The target was the ribosomal silencing factor RsfS from Gleimia.

Target sequence: MAISAQAREILDIAVAASEAKLGINPVALEVTDRMPFTDVFLVVSAESPRQVNAIANEIVDELIKHGHKRAKMEGKDEASWILVDCRDVIVHVMLDEKREFYALERLWADAPEVPIEVTPR

Starting antibody Fv, numbered sequentially along each chain: VH: QVQLQESGPGLVKPSETLSLTCTVSGGSSDILYYAVGWIRQPPGKGLEWIGSIYFGGRAYYNPSLKSRVTISVDTSKNQFSLKMNSMTAADTAVYYCARNDYTIDLGKRFTVSLYFDYWGQGTLVTVSS VL: QSALTQPPSVSGAPGQRVAISCTGSSAKVGALDLVHWYQQLPRTAPKLLIYGNNKRPSGVPDRFSGSQSGTSASLVITGLQPEDEADYFCQSWDSSLKISVFGTGTKVTVL

Modelled complex:
């Protein structure tokens, strides 16, 4: 199924914010078949807890600037896995070294990828 | 604060269709993007979830009722509706609408669960000839 | 699809501790994820009391607490007061079946 126009807008803002803070290997997964509220998981990683926080904060800041005031962070104090929860889109910001351990992408391996625009590096 | 109010007829004849409306007011505009659930309670008995609908139209139903229930949303009016066909005496109950919110736990694994944080006062629907 | 099982009733004297269990009909412990609790005072709508196993909404006294362990969840009321006499329901979301399931309900009586 296609994701909603609102989910696409939130996703695009989140991807741009992640790129601005050098997020690693962003992947967007369509989760409409398994999640009651959410159309998309955006998964991105970072090399340090400080970078995880920087990406998550930038995403929240940009979403709020664009009128998505529900954006909030969960799990910030541990910084190994932080959620940016904006209902239609949930962003998972993880330490890169723990991305395989959390196995989120394997648990949703059947979920279709959603196209995202990533600046080549 | 979020407020929910059920409205509709208190009496329905057997075999006819129940139609109820839930109007949501108060709170931030964000409440319009989560969900409303419908729950019923026969007099003196427990709670039975009927179904929930999310702003944007995705709905989930109790499998035992799904064949005769339709839940919908009118975004222009901030109203949610329940229609239940083929009513019988067994369907006599207080009908509630409630905001259906979620919580996320990052514990051992990512887990999402749904709960009902604000309830309407309920409306008694009696099915009688 | 079966309800979550609760004892039909529990009672205690004022000031005492009572506990209400909530268990799934399935033998699998992991299937009972997060549990939520509601208080229903006589002739009123249910009110959220605990969500996410152990979180209290604003305005709920700290004598109400919840936990989940092993095969079941528990609601505990300490310092039982006369106004706690009510029906209590647990509830969970089954993510695989995409359904909300309520418990059978427990009447708390204050002696």
């Amino acid at each position: 199924m296609a994701i909603s126009a609102q989910a696409r807008e939130i996703l695009d803002i989140a991807v741009a914010a992640s790129e601005a803070k050098l997020g690693i290997n962003p992947v967007a997964l369509e989760v409409t078949d398994r999640m009651p509220f959410t159309d998309v998981f955006l998964v991105v990683s970072a090399e340090s807890p400080r970078q995880v926080n920087a990406i998550a904060n930038e995403i929240v800041d940009e979403l709020i600037k664009h009128g998505h005031k529900r954006a909030k962070m969960e799990g910030k104090d541990e910084a190994s896995w932080i959620l940016v929860d904006c209902r239609d889109v949930i962003v998972h910001v993880m330490l890169d070294e723990k991305r395989e351990f959390y196995a989120l992408e394997r648990l949703w391996a059947d979920a279709p990828e959603v196209p995202i625009e990533v600046t080549p590096r | 604060q979020v407020q929910l109010q059920e409205s509709g007829p208190g009496l329905v004849k057997p075999s006819e269709t129940l139609s109820l409306t839930c109007t949501v007011s108060g709170g931030s505009s964000d409440i319009l993007y989560y969900a409303v659930g419908w729950i019923r309670q026969p007099p003196g008995k427990g709670l039975e979830w009927i179904g929930s609908i999310y702003f944007g139209g995705r709905a989930y139903y109790n499998p035992s009722l799904k064949s005769r229930v339709t839940i919908s949303v009118d975004t222009s009016k901030n109203q949610f509706s329940l229609k239940m066909n083929s009513m019988t005496a067994a369907d006599t109950a207080v009908y509630y609408c409630a905001r259906n919110d979620y919580t996320i736990d990052l514990g051992k694994r990512f887990t999402v669960s749904l709960y009902f944080d604000y309830w309407g006062q309920g409306t008694l629907v009696t099915v009688s000839s | 699809q079966s309800a979550l099982t609760q004892p039909p009733s529990v009672s205690g004297a004022p000031g005492q501790r009572v506990a209400i269990s909530c268990t799934g009909s399935s033998a699998k412990v992991g299937a009972l994820d997060l549990v939520h609790w509601y208080q229903q005072l006589p002739r009123t709508a249910p009110k959220l009391l605990i969500y996410g196993n152990n979180k209290r909404p604003s305005g709920v006294p700290d004598r109400f607490s919840g936990s989940q362990s092993g095969t079941s969840a528990s609601l505990v009321i300490t310092g039982l007061q006369p106004e706690d006499e009510a029906d209590y329901f647990c509830q969970s979301w089954d993510s695989s079946l995409k359904i909300s399931v309520f418990g059978t309900g427990t009447k708390v009586t204050v002696l």

All structures and changes in binding were predicted by computation rather than measured.

Heavy-chain Arg109Gly (CDR-H3) with light-chain Gly30Glu (CDR-L1) gave a better predicted binder. Neither original residue had a stable target contact. Afterwards Gly109 only grazed target Trp81 and Glu30 remained unengaged, so their contacts did not explain the gain. Elsewhere, heavy-chain Tyr33 and Tyr54 gained hydrogen bonds to target His68 and Asp88, respectively. This variant became the parent.

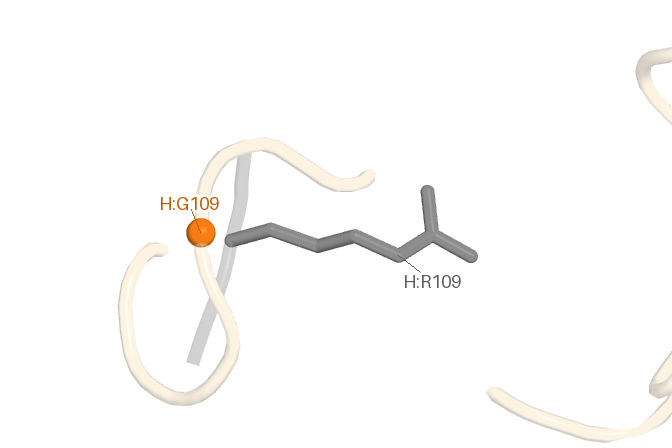
Heavy-chain Arg109Gly, with the old side chain gray and the new orange; target residues, blue in close-ups, were too distant to draw. Throughout, dashed lines are the polar contacts of just the one model drawn; a bond that most other predictions lack is treated as absent in the text.

Heavy-chain Tyr54Asp (CDR-H2) and Ile104Pro (CDR-H3) were expected to weaken the complex greatly. In the parent, Tyr54 lay against target Phe37, Arg87 and Asp88, and Ile104 against target Leu83. The variant could not be placed reliably, so charge repulsion and loop distortion by proline remained conjectures.

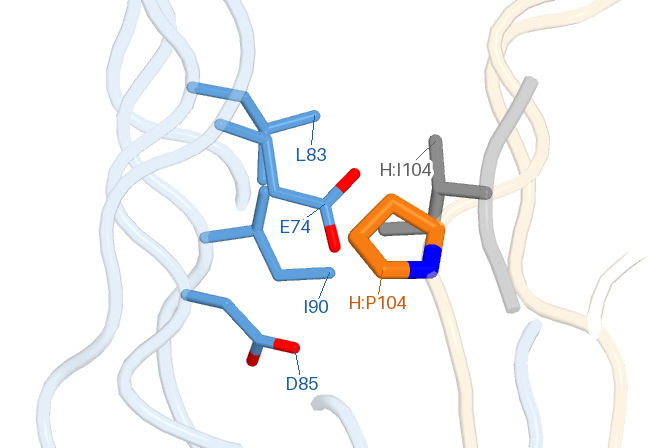
Heavy-chain Ile104Pro, with target Glu74, Leu83, Asp85 and Ile90.

Heavy-chain Tyr60Thr (CDR-H2) and Tyr102Asp (CDR-H3) sharply weakened predicted binding. Thr60 lost the tyrosine's hydrogen bonds to the target backbone at Met35 and Pro36. Asp102 gained a salt bridge to target Lys72, but replaced a hydrogen bond to target Asp85 with a nearby like charge, a plausible penalty.

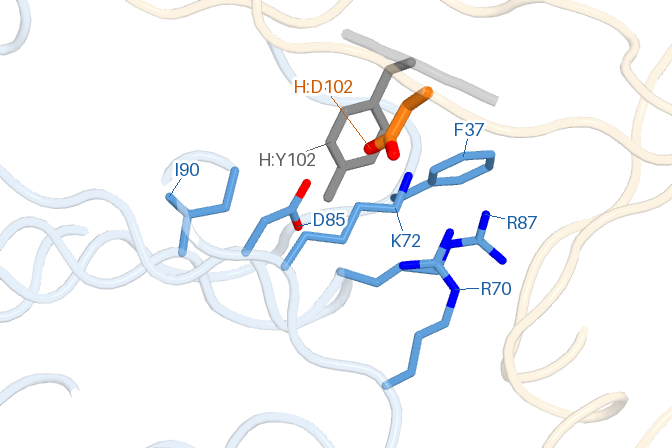
Heavy-chain Tyr102Asp, with target Phe37, Lys72, Asp85 and Arg87.

The variant with heavy-chain Tyr33Trp (CDR-H1) and Arg58Trp (CDR-H2) was modelled as a worse binder. The antibody shifted, and position 33 exchanged target His68, Arg70 and Arg87 for Gln6 and Asp88. Neutral Trp58 retained neither the arginine's salt bridge to target Asp39 nor its hydrogen bonds to the target backbone.

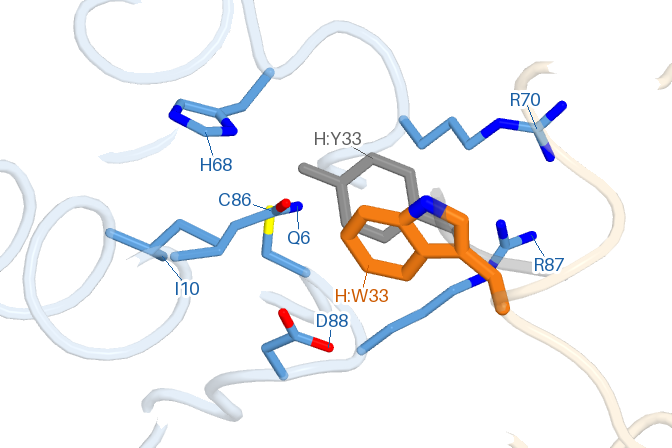
Heavy-chain Tyr33Trp, with target Gln6, His68, Arg70, Arg87 and Asp88.

A much weaker complex was expected from heavy-chain Ile104Val and Phe110Ile, both in CDR-H3. The shorter Val104 scarcely reached target Leu83. Ile110 kept target Phe41 and Trp81 and added Leu104, but lost Met35 and His92. The smaller side chains probably covered this largely hydrophobic surface less completely.

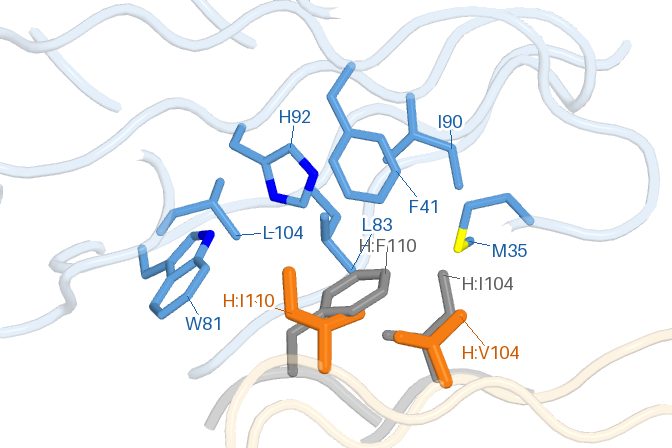
Heavy-chain Ile104Val and Phe110Ile, with target Phe41, Trp81, Leu83 and His92.

In the same loop, heavy-chain Asp101Asn and Leu114Pro greatly reduced computed binding. Neutralizing position 101 removed salt bridges to target Arg70 and Arg87. Leu114 had rested on target Pro36 and Phe37, whereas proline only brushed Pro36 in a shifted complex. Either loss could have been responsible.

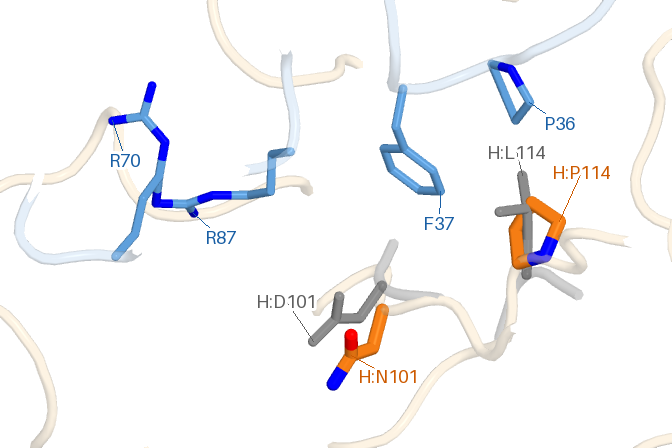
Heavy-chain Asp101Asn and Leu114Pro, with target Pro36, Phe37, Arg70 and Arg87.

Heavy-chain Ala35Asn (CDR-H1), Ile104Phe and Phe110Met together gave a better predicted binder. Where isoleucine had met only target Leu83, Phe104 also spanned the strand residues Glu74, Asp85 and Ile90. Flexible Met110 preserved contact with target Phe41, Trp81 and His92 and traded Met35 for Leu104, while Asn35 largely lost the alanine's contact with target Phe37. Broader coverage of the strands may have helped, although the antibody shifted and no replacement was tested alone. All three were carried forward.

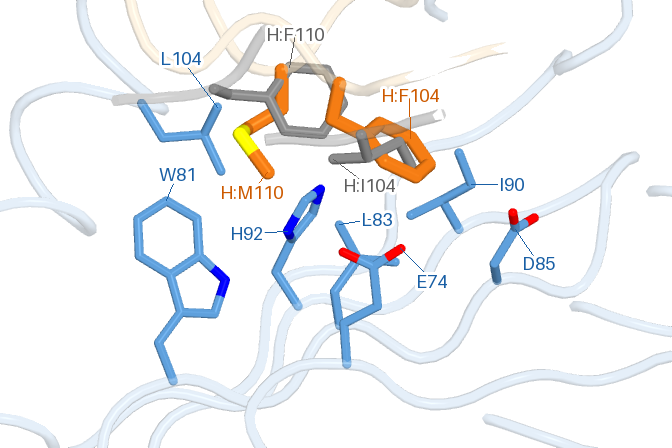
Heavy-chain Ile104Phe and Phe110Met, with target Glu74, Trp81, Leu83, Ile90 and His92.

Heavy-chain Tyr102Glu with light-chain Lys98Arg (CDR-L3) was expected to destabilize the complex severely. Like aspartate earlier, Glu102 lost the hydrogen bond to target Asp85 and set a negative charge beside it, again suggesting repulsion. The antibody shifted, and the hydrogen bond from light-chain position 98 moved along the target backbone from Thr32 to Asp33.

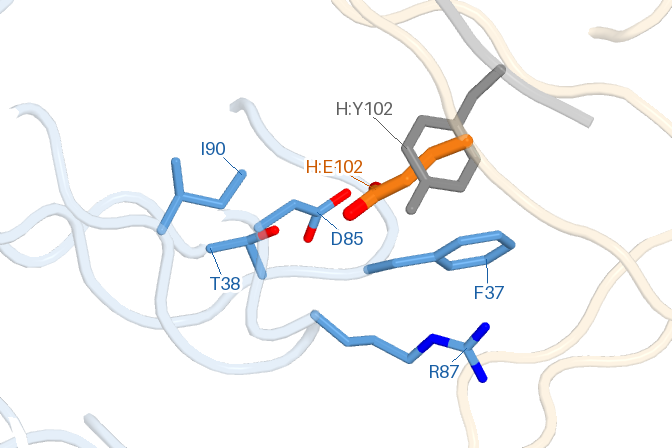
Heavy-chain Tyr102Glu, with target Phe37, Asp85 and Arg87.

Heavy-chain Tyr60Val and Thr111Tyr (CDR-H3) greatly weakened modelled binding. Val60 no longer reached target Pro36. Tyr111 kept target Trp108 and gained a hydrogen bond to Arg34, but lost Met35. The ring may have fitted poorly where compact threonine had sat, although its effect was not isolated.

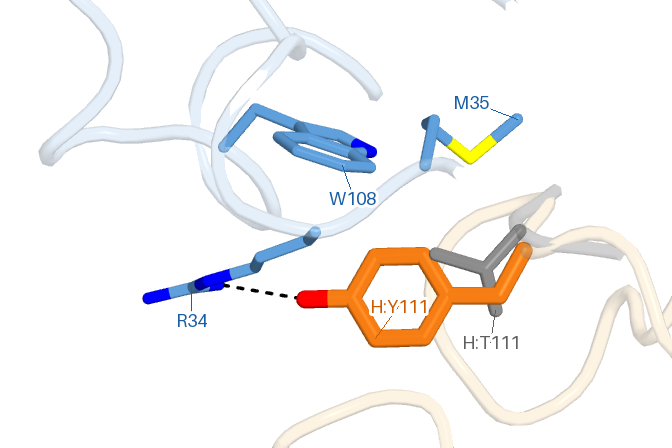
Heavy-chain Thr111Tyr, with target Arg34, Met35 and Trp108.

Combining heavy-chain Thr111Ala with light-chain Lys98Ile produced a worse predicted binder. Ala111 lost both target Met35 and Trp108, presumably for lack of reach. Ile98 settled against target Arg34 and Pro36, but its nonpolar side chain could not replace the lysine's hydrogen bond to the target backbone.

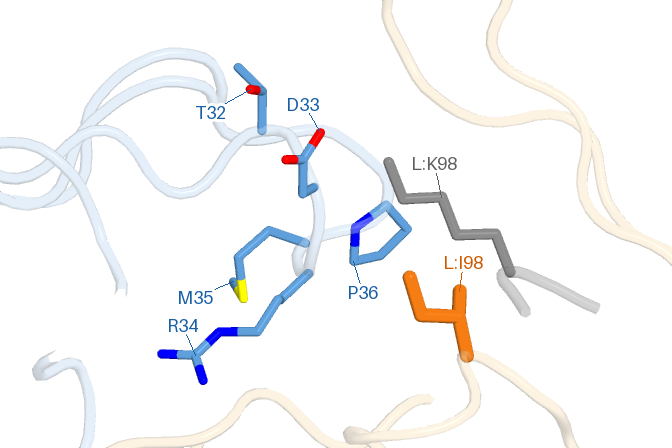
Light-chain Lys98Ile, with target Thr32, Arg34 and Pro36.

Heavy-chain Arg58Ser and Val112Thr (CDR-H3) were expected to yield a far weaker complex. Serine abolished the salt bridge to target Asp39, while Thr112 retained target Met35 and Phe37 but lost Pro36. Both the missing charge pair and a hydroxyl beside nonpolar loop residues could have contributed.

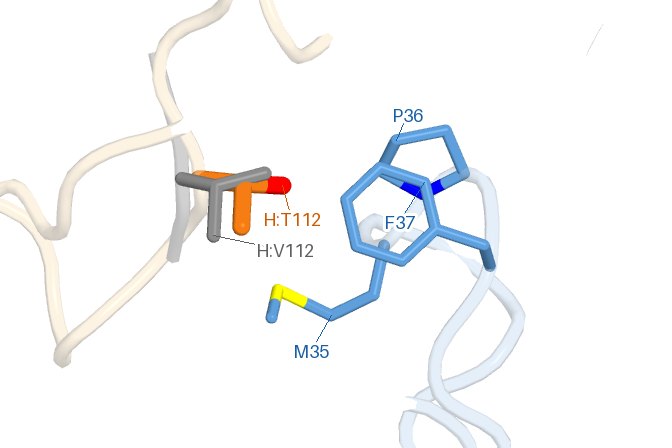
Heavy-chain Val112Thr, with target Met35, Pro36 and Phe37.

Heavy-chain Tyr33Ile and Phe104Pro severely reduced predicted binding. Tyr33 had engaged target Arg70 and Arg87, and Phe104 the target strands around Leu83. No dependable arrangement emerged for the variant. The earlier variant with proline at 104 had behaved likewise, which suggested, without proving, that proline was unsuitable there.

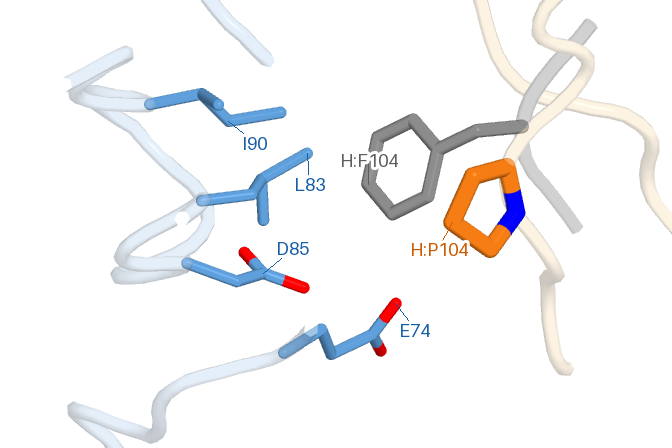
Heavy-chain Phe104Pro, with target Glu74, Leu83, Asp85 and Ile90.

The variant with heavy-chain Tyr33Asn and Tyr60Gly was modelled as a better binder. The small, polar Asn33 gave up target Arg70 and hydrogen-bonded to Arg87. Gly60 lost target Pro36, implying that this contact was dispensable here. Light-chain Lys98 meanwhile gained contact with target Asp33 and a hydrogen bond to the Met35 backbone. These exchanges only partly explained the result. This variant became the parent.

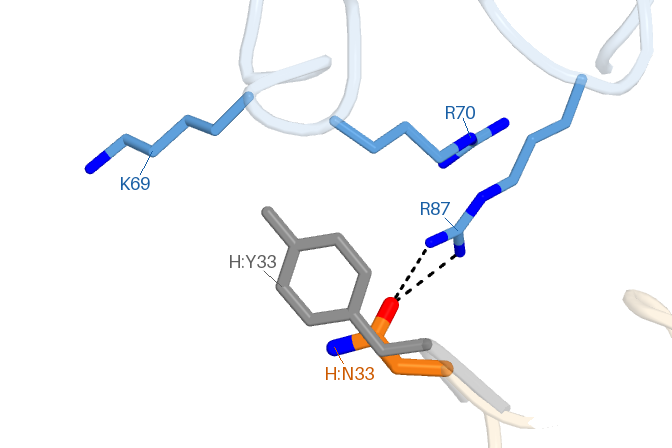
Heavy-chain Tyr33Asn, with target Lys69, Arg70 and Arg87.

Heavy-chain Arg58Leu with light-chain Ser95Asn and Ser96Phe (both CDR-L3) was expected to weaken the complex. Asn95 remained as peripheral as serine, and Phe96 gained contact with target Arg34. Leu58, however, lost the salt bridge to target Asp39, the likeliest cost, since every variant lacking this arginine fared worse.

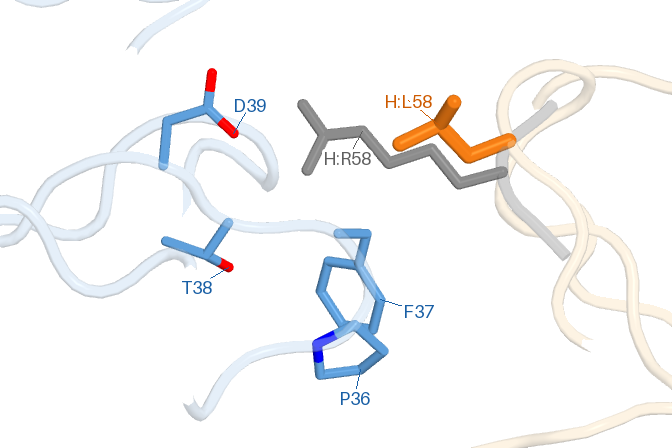
Heavy-chain Arg58Leu, with target Pro36, Phe37, Thr38 and Asp39.

Heavy-chain Phe55Lys (CDR-H2) and Tyr102Phe sharply lowered computed binding. Lys55 lost target Phe37 and brought a positive charge beside Arg87. Phe102 kept target Phe37 but, lacking a hydroxyl, lost the hydrogen bond to Asp85. A ring alone may therefore have been insufficient at 102, although the lysine confounded that reading.

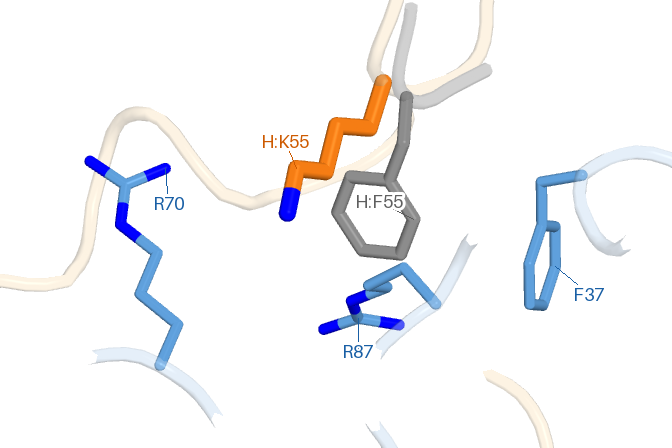
Heavy-chain Phe55Lys, with target Phe37, Arg70 and Arg87.

Heavy-chain Asn33Ser, Phe55Tyr and Phe104Tyr were together predicted to be roughly neutral. Ser33 lost the hydrogen bond to target Arg87, Tyr55 preserved the phenylalanine's contacts, and Tyr104 gained a hydrogen bond to target Asp85 while losing Ile90. Gains and losses may have cancelled, and the parent was retained.

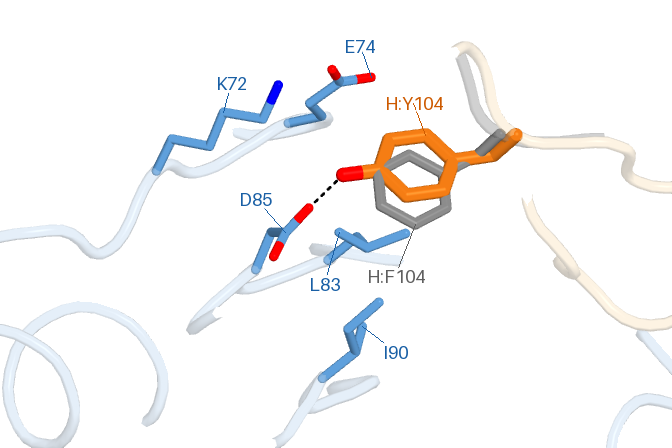
Heavy-chain Phe104Tyr, with target Glu74, Leu83, Asp85 and Ile90.

Heavy-chain Phe104Trp and Gly109Ala were expected to weaken the complex. Ala109 kept the glycine's backbone hydrogen bond to target Trp108. Trp104 reached target Met35 and hydrogen-bonded to Asp85 but lost Glu74, while heavy-chain Leu106 parted from target Trp81. The larger ring may have disturbed how the loop lay across the strands.

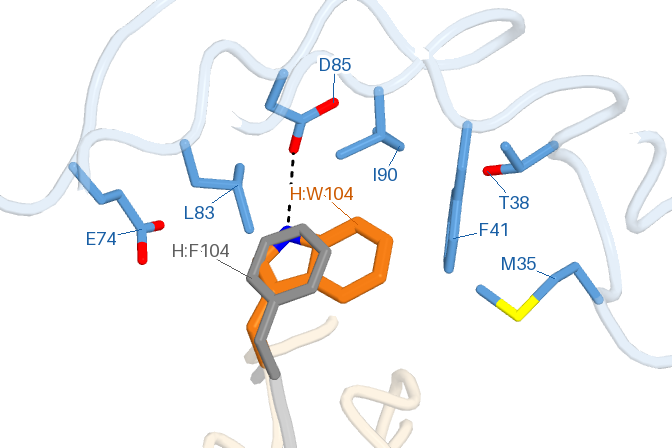
Heavy-chain Phe104Trp, with target Met35, Glu74, Leu83 and Asp85.

The best design thus carried heavy-chain Tyr33Asn, Ala35Asn, Tyr60Gly, Ile104Phe, Arg109Gly and Phe110Met, with light-chain Gly30Glu. It was predicted to bind far better than the starting antibody, through a confidently modelled interface.

Final sequence: VH: QVQLQESGPGLVKPSETLSLTCTVSGGSSDILNYNVGWIRQPPGKGLEWIGSIYFGGRAGYNPSLKSRVTISVDTSKNQFSLKMNSMTAADTAVYYCARNDYTFDLGKGMTVSLYFDYWGQGTLVTVSS VL: QSALTQPPSVSGAPGQRVAISCTGSSAKVEALDLVHWYQQLPRTAPKLLIYGNNKRPSGVPDRFSGSQSGTSASLVITGLQPEDEADYFCQSWDSSLKISVFGTGTKVTVL

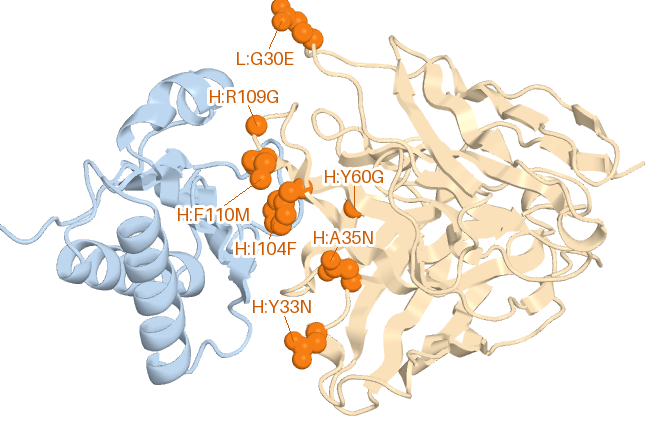
The final complex, with the target pale blue, the binder pale orange and side chains that differ from the start as orange spheres.

Overall, the predictions favored a binder that covered the target's hydrophobic strands and the loop around Pro36 and Phe37. On the strands, this meant a single aromatic ring at heavy-chain 104 over target Leu83, and heavy-chain Leu106 and Met110 against target Trp81. At the loop, it meant aromatic heavy-chain residues at 54 and 55, aliphatic ones at 112 and 114, and compact Thr111 bridging target Met35 and Trp108. The favored polar anchors were heavy-chain Arg58 to target Asp39, heavy-chain Tyr102 to target Asp85, and light-chain Lys98 to the target backbone. Small residues sufficed at heavy-chain 33 and 60.

The predictions disfavored an acid at heavy-chain 102, proline at 104, removal of the charge at 58 or 101, and smaller branched residues at 104 and 110. Because replacements always came in combination, these preferences remained inferences, best supported where an outcome recurred.